This site on ribonuclease T2 from Hyphomicrobiales poses a problem of mixed chemistry. Hydrophobic side chains on strands lie among loops and helices bearing acids, arginines and exposed backbone, so a binder must cover greasy surface while accommodating the polar groups around it.

The target sequence is: MRGSGRRPRLAGRGAALAALTALGLFLGTGSASAAGPERGARPGSFDFYVLALSWSPGFCALSDKADEREQCRDGAELGFVVHGLWPQRERGYPTDCAGMPRNPSRAAVAQAAGLFPDEGLARYQWRKHGTCSGKSPSDYFADVKRARDMVTIPPQLQDTAADQSFTPIDLERAFVAVNKGLRTDMMSVVCRRGVLQEVRICLSKDLRGFVSCPEIDRSGCRFGDLKVKAPR

The starting nanobody is: EVQLQASGGGLVQAGGSLRLSCAASRSLGRFLLAGWYRQAPGKQRELVASISRSGLTDYPDSVKGRFAISRDNAENTVYLQMNSLKPEDTAVYYCNTQKSWNRQFWGQGTQVTVSS

A model of the two together, with the target as the first chain:
Amino acid sequence: MRGSGRRPRLAGRGAALAALTALGLFLGTGSASAAGPERGARPGSFDFYVLALSWSPGFCALSDKADEREQCRDGAELGFVVHGLWPQRERGYPTDCAGMPRNPSRAAVAQAAGLFPDEGLARYQWRKHGTCSGKSPSDYFADVKRARDMVTIPPQLQDTAADQSFTPIDLERAFVAVNKGLRTDMMSVVCRRGVLQEVRICLSKDLRGFVSCPEIDRSGCRFGDLKVKAPR
Amino acid sequence: EVQLQASGGGLVQAGGSLRLSCAASRSLGRFLLAGWYRQAPGKQRELVASISRSGLTDYPDSVKGRFAISRDNAENTVYLQMNSLKPEDTAVYYCNTQKSWNRQFWGQGTQVTVSS
Repeated sequence: MRGSGRRPRLAGRGAALAALTALGLFLGTGSASAAGPERGARPGSFDFYVLALSWSPGFCALSDKADEREQCRDGAELGFVVHGLWPQRERGYPTDCAGMPRNPSRAAVAQAAGLFPDEGLARYQWRKHGTCSGKSPSDYFADVKRARDMVTIPPQLQDTAADQSFTPIDLERAFVAVNKGLRTDMMSVVCRRGVLQEVRICLSKDLRGFVSCPEIDRSGCRFGDLKVKAPR
Repeated sequence: EVQLQASGGGLVQAGGSLRLSCAASRSLGRFLLAGWYRQAPGKQRELVASISRSGLTDYPDSVKGRFAISRDNAENTVYLQMNSLKPEDTAVYYCNTQKSWNRQFWGQGTQVTVSS
């Protein structure tokens, strides 16, 4: 009359088999799909660059740390600014590469004046990304300038006084229209909560042209109207 | 639209000093970089001094130690203090500011003439 065999001690049968099967598939799938940063990589071992153009008003509108950013002060009137020039691989990317100076010299930082919204960003971009270029700090900042000069900002995104609306593809097409050799598969639009944050453009390692970048292209926003915040 | 008004040029004897001013029609905080350039007859325009938003300065060797750039955000003015002037400093001096994405604005030139 004690139904010990009738108690559903099925935990071992149903739960164990299902859990082991799901765990095995989850672990195998999760490990195979991750292509994160390689910290401490060897300098110069990369395939192409990403030039990241931050839309300063959009960054400031959503940043938890906007009060700490000089670019976000009222009256800054910044549009696109250089966020960085990032060595990339087809899958993943190197960071904090070994055997390079951790900090740029004062002269190298002076050379970067006018490239980034502030000098702290220039120093950070060198440490995290520039160390992977295989170049000195000065040569890396010269390359950032060269990369910036390869890209023309569409007139619709210059000297704006009011918020605008674009679809992601229309924003990309605006860039394509003014940049010879650029195609939409060579760039992406980064947004957050419907607000434009960044445009990323893929450049050849020698900085002589644009290149296709499927991983970067797929990472972008695809849907809906984006708000392009007016400069502060 | 930004307008820059350069002033303070003139005639000065070698060894003398001048202070150039560049008044901006908009807040200096709007620019990533401000600077002074000069052009002597028959020569290319050259950078003389630059100052970043954070106050980082840069000078070519030809003027280092003799010239000092500064700015006053309350007056929206960039200054160039020129000391120990030499005849080779004779030129038209231009101020310049730069917004993001290489958008530059130029002032009218102001003549500096240094007599020997």

Numbering runs sequentially along each chain, without an antibody numbering scheme. Every structure and binding effect here is computed, and none is measured. At the outset, the binder's Trp101 in CDR3 lies against a largely hydrophobic patch, flanked by salt bridges from its Arg30 to target Glu77 and its Arg103 to target Asp159. Each variant is built on the incumbent, the best design so far, and compared with it.

The model suggests that Gly29Ile, in CDR1, raises affinity for the target. The glycine only grazes target Arg73 and Ala76, whereas isoleucine rests against Gly75 and Ala76. Those small loop residues plausibly leave room for a branched hydrocarbon to cover them. This variant becomes the incumbent.

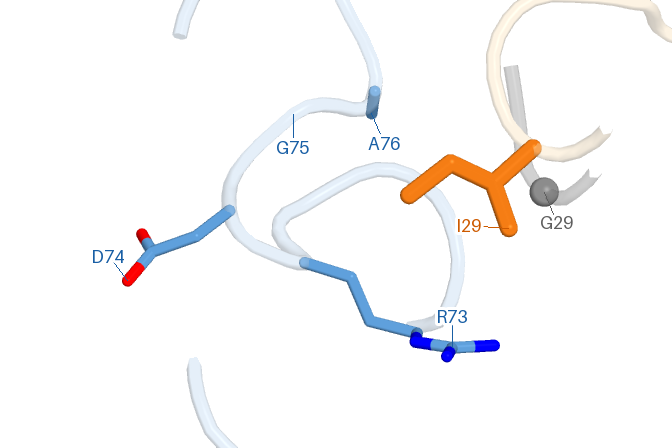
Gly29Ile beside target Arg73, Asp74, Gly75 and Ala76, with the old side chain gray, the new one orange and target residues blue. Only one of the repeated predictions is pictured each time, with dashes for its possible hydrogen bonds; the text goes by what most predictions agree on, which may be fewer bonds.

Relative to the incumbent, Arg103Val in CDR3 weakens the predicted interaction. Valine cannot replace the arginine's salt bridge to target Asp159, which is the likely cost, although the variant's placement is too uncertain to read contacts from. Arg103 stays.

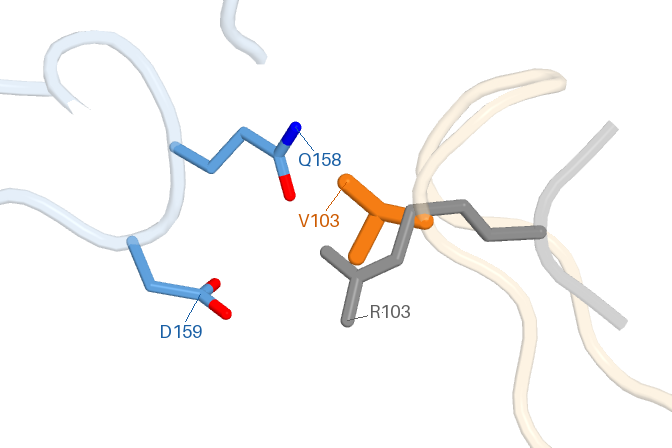
Arg103Val with target Gln158 and Asp159.

The binder bearing Ser52Phe, in CDR2, falls far short of the incumbent in predicted binding. The serine only brushes target Ala113, and the variant has no reliable binding geometry. Perhaps there is too little room for a ring against this helix and loop, so the serine is retained.

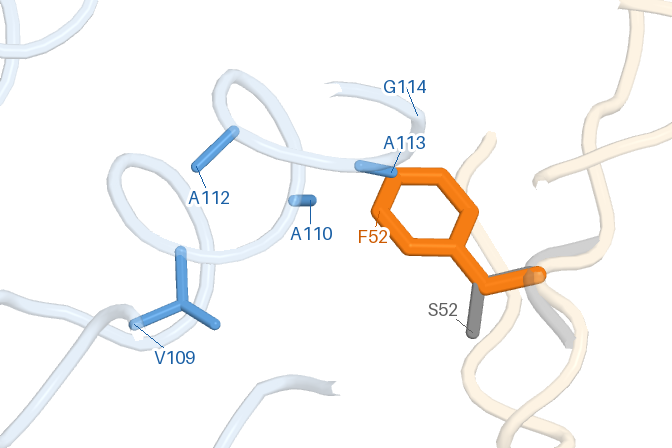
Ser52Phe, laid onto the earlier design's pose, with target Val109, Ala110, Ala112, Ala113 and Gly114.

With Arg53Lys in CDR2 and Arg103Lys in CDR3, the binder is expected to stick far less well. In the incumbent, Arg53 hydrogen-bonds to the backbone of target Glu70 and Arg103 pairs with target Asp159; the variant cannot be placed with confidence. Both charges survive, so the reach or hydrogen-bonding geometry of a guanidinium may matter at one or both positions. Both arginines remain.

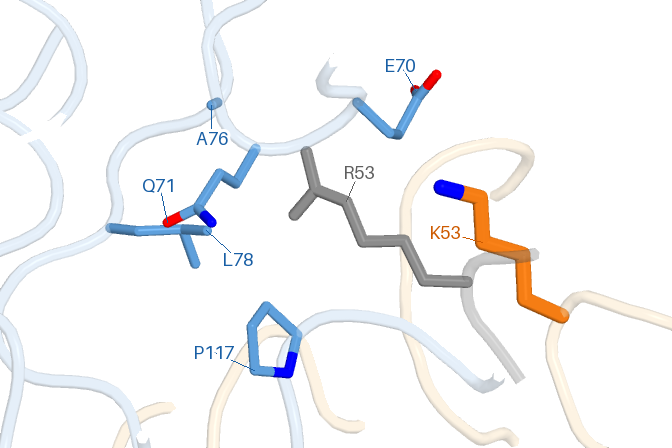
Arg53Lys with target Glu70, Gln71, Ala76, Leu78 and Pro117.

In the variant combining Ser54Glu in CDR2 with Ser100Asp in CDR3, the modelled hold is stronger. Ser54 scarcely meets target Glu119, while the glutamate lies against Asp118 and Glu119 and bonds to the latter's backbone, despite the like charges. Position 100 trades a hydrogen bond to the backbone of target Phe80 for one to that of Gly79, and adds packing against Leu78. The binder's Lys99 also gains a bond to the backbone of target Glu77. These contacts may outweigh the repulsion, but neither substitution can be credited alone. Both enter the incumbent.

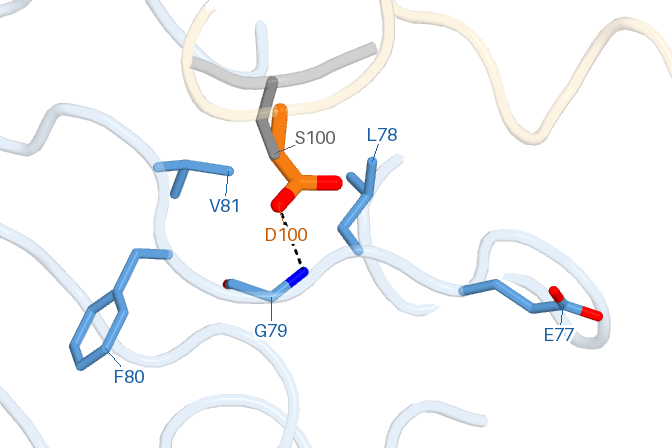
Ser100Asp with target Glu77, Leu78, Gly79, Phe80 and Val81.

The model suggests that Asp100Asn leaves affinity far lower. The amide gives up the contacts with target Leu78 and Gly79 and merely skims Phe80 and Gln158. Although the binder's Ile29 picks up target Arg73, its Leu32 and Gln98 lose target Gly114, and its Trp101 loses target Leu51. Since the two side chains are nearly the same shape, the carboxylate seems to help seat the loop. Asp100 is kept.

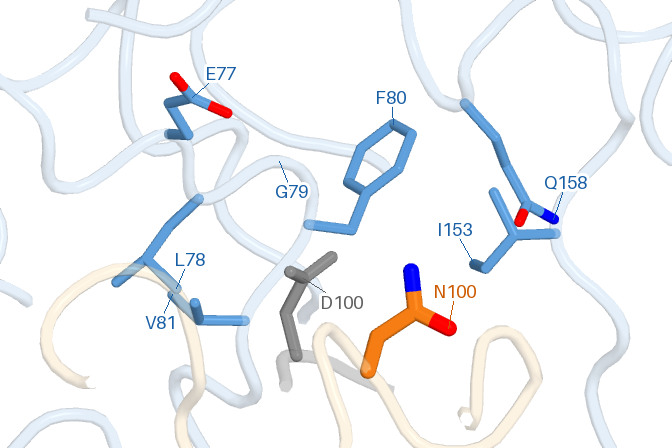
Asp100Asn with target Glu77, Leu78, Gly79, Phe80, Val81, Ile153 and Gln158.

Asp58Glu, in CDR2, makes the computed interaction weaker than the incumbent's. Either acid sits against target Ala110, so the contacts do not explain the difference. The shorter one stays.

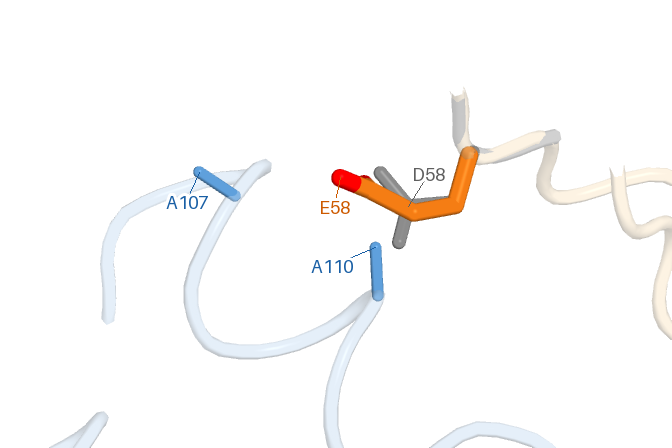
Asp58Glu with target Ala107 and Ala110.

The binder bearing Asp58Gly and, in CDR3, Lys99Arg is predicted to underperform the incumbent. Glycine has no lasting contact to replace the packing on target Ala110, while arginine preserves the bond to the backbone of target Glu77. That points toward position 58, without separating the two effects. Neither is adopted.

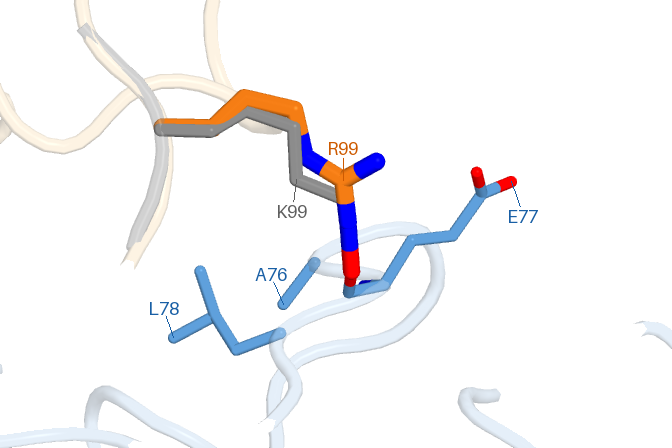
Lys99Arg with target Ala76, Glu77 and Leu78.

With Asn102Lys in CDR3, the binder is expected to stick less well. Asparagine rests on target Arg148; lysine does too, and also reaches Asp149 and bonds to its backbone. However, the binder's neighboring Trp101 loses its hydrogen bond to the backbone of target Arg148. The new contacts may come at the expense of the tryptophan's fit, and the incumbent stands.

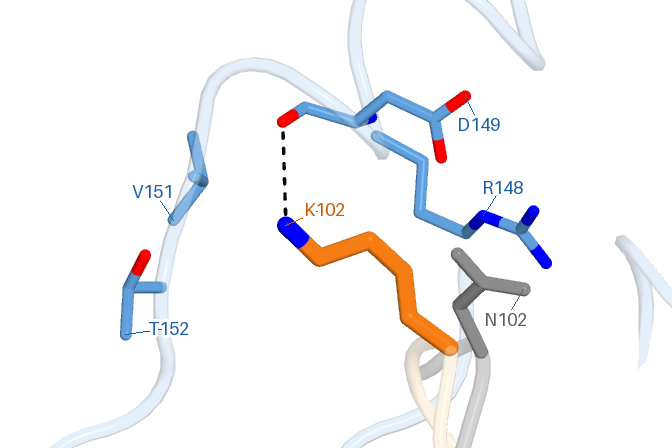
Asn102Lys with target Arg148, Asp149, Val151 and Thr152.

In the Leu33Ser variant, altered in CDR1, the modelled hold is weaker. Leucine covers target Ala113, whereas serine hardly reaches Ala113 or Gly114. The binder's Ile29, Arg53 and Gln98 lose contacts with target Gly75, Glu70 and Gly114, respectively, while its Leu56 gains target Arg106 and its Trp101 a backbone bond with target Phe80. Removing hydrophobic bulk apparently lets the interface shift, so the leucine is retained.

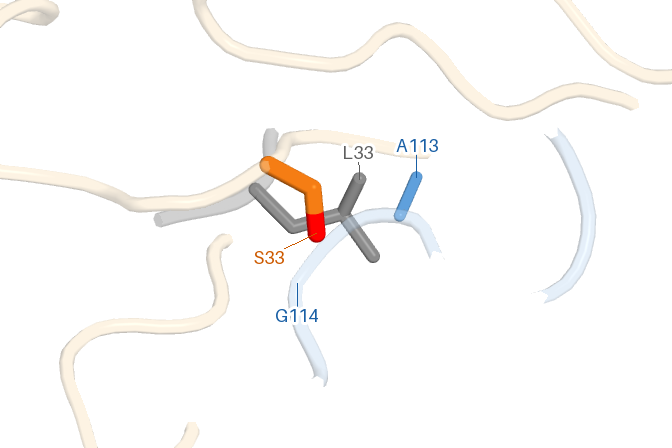
Leu33Ser with target Ala113 and Gly114.

The model suggests that Asn102His lowers affinity sharply. Histidine gives up the packing on target Arg148 and finds no stable partner. The binder's Trp101 again loses its bond to that residue's backbone, and its Glu54 and Gln98 lose contacts with target Glu119 and Gly114. A rigid ring may be hard to accommodate here, and it is discarded.

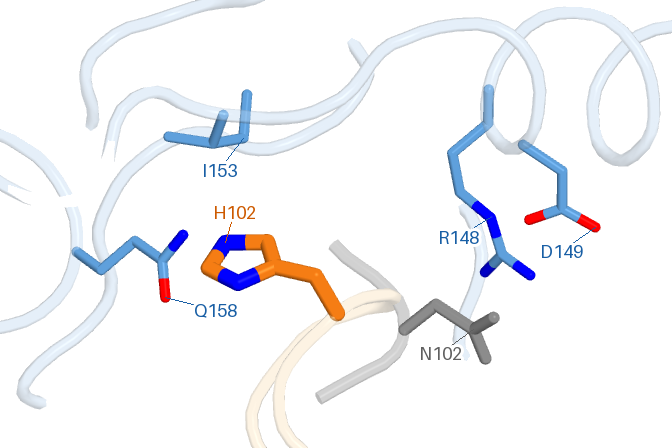
Asn102His with target Arg148, Asp149, Ile153 and Gln158.

Relative to the incumbent, Asn102Gly strengthens the predicted interaction. Glycine makes only glancing contact with target Arg148, but the binder's Trp101 keeps its backbone bond there. The binder's Leu56 gains packing on target Arg106, while its Gln98 loses the bond to target Gly114. My reading is that a small, flexible residue lets the tryptophan settle, which matters more than contacts made by position 102 itself. This is the new incumbent.

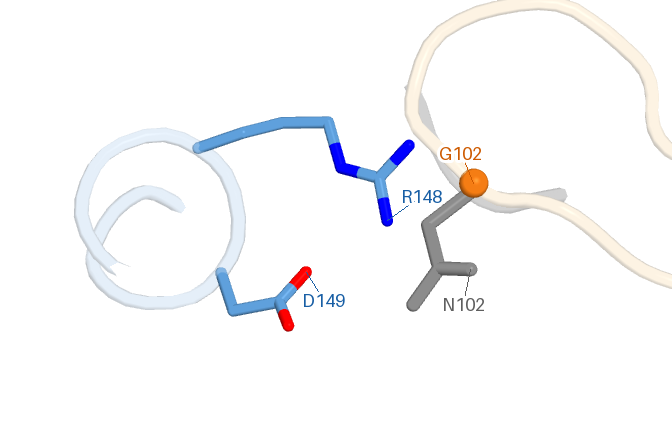
Asn102Gly with target Arg148 and Asp149.

The binder bearing Ile29Asn and Leu32Gln, both in CDR1, greatly underperforms the incumbent in the prediction. Asn29 only grazes target Gly75 and Ala76, while Gln32 preserves the leucine's contacts with target Leu78 and Gly114. The binder's Arg53, Leu56 and Asp100 also lose contacts with target Glu70, Arg106 and Leu78, respectively. Amides probably suit this nonpolar surface poorly, though their separate costs are unknown. Both hydrophobic residues stay.

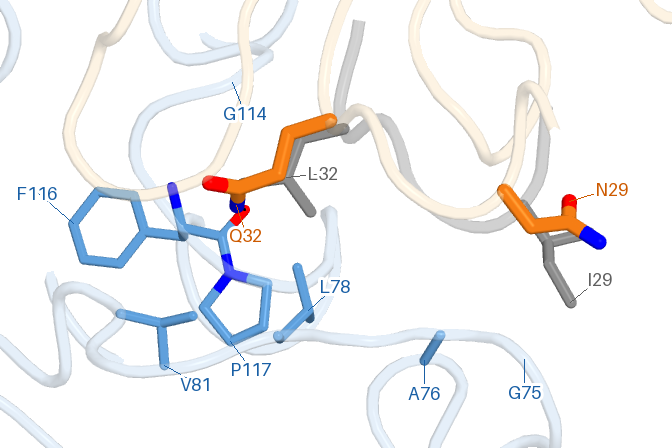
Ile29Asn and Leu32Gln with target Gly75, Ala76, Leu78, Val81, Gly114, Phe116 and Pro117.

With Arg30Lys in CDR1 and Gly102Arg in CDR3, the binder is expected to stick much less well. Lys30 keeps the salt bridge to target Glu77 and adds a bond to the Gly75 backbone. Arg102 lies against target Arg148 and Asp149, forming a salt bridge and a backbone hydrogen bond with the latter, and the binder's Leu33 gains target Gly114. Yet its Trp101 once more loses the bond to target Arg148. That recurring loss makes bulk at 102 the likelier cause, though the pairing prevents proof. Neither is kept.

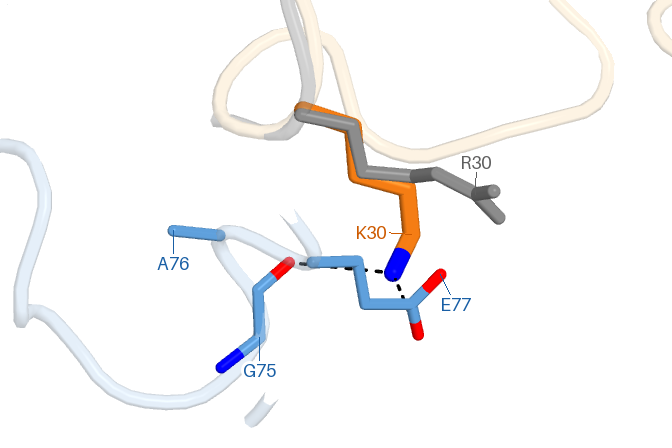
Arg30Lys with target Gly75, Ala76 and Glu77.

In the Arg30Leu variant, the modelled hold is essentially unchanged. Leucine still lies against target Glu77 but cannot form the salt bridge, which suggests that packing can stand in for this ion pair. With no gain, Arg30 remains.

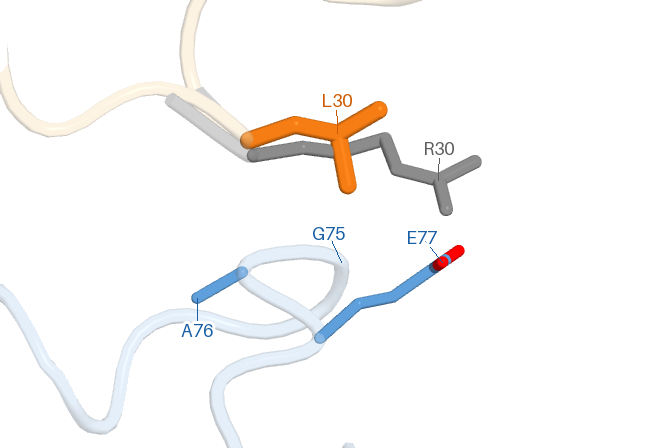
Arg30Leu with target Gly75, Ala76 and Glu77.

The model suggests that Leu56Thr, in CDR2, leaves affinity about where it was. Leucine spans target Arg106, Val109 and Ala110 along a helix, whereas threonine hydrogen-bonds to target Glu119. The exchange appears roughly even, and the leucine stays.

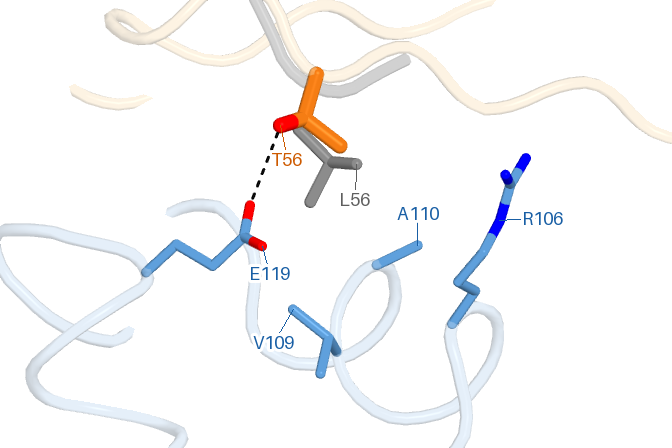
Leu56Thr with target Arg106, Val109, Ala110 and Glu119.

The best design overall carries Gly29Ile, Ser54Glu, Ser100Asp and Asn102Gly. It has a confidently modelled interface and is predicted to bind far better than the starting nanobody.

Its sequence is: EVQLQASGGGLVQAGGSLRLSCAASRSLIRFLLAGWYRQAPGKQRELVASISREGLTDYPDSVKGRFAISRDNAENTVYLQMNSLKPEDTAVYYCNTQKDWGRQFWGQGTQVTVSS

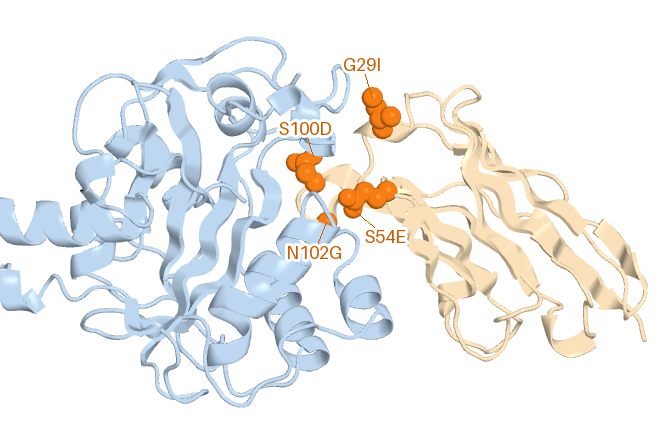
The final complex, with the target pale blue, the binder pale orange and side chains that differ from the start as orange spheres.

The predictions favor an interface centered on the binder's Trp101, which, though never varied, contacts target Leu51, Leu53, Phe80, Val81, Val82, Arg148, Val151 and Ile153 and bonds to the backbones of Arg148 and Val151. Around it, the binder does best with aspartate at 100 for the target's Leu78–Gly79 loop, glycine at 102, and arginine at 103 for target Asp159. CDR1 is best served by hydrophobic side chains at 29, 33 and probably 32. In CDR2, the predictions favor a small residue at 52 and aspartate at 58, with Arg53 and Glu54 supported only by paired substitutions. Binder positions 30 and 56 tolerate leucine and threonine, respectively. The things to avoid are a ring at 52, an amide in place of Asp100, lysine replacing Arg53 and Arg103 together, and bulk at 102, even when it offers new contacts.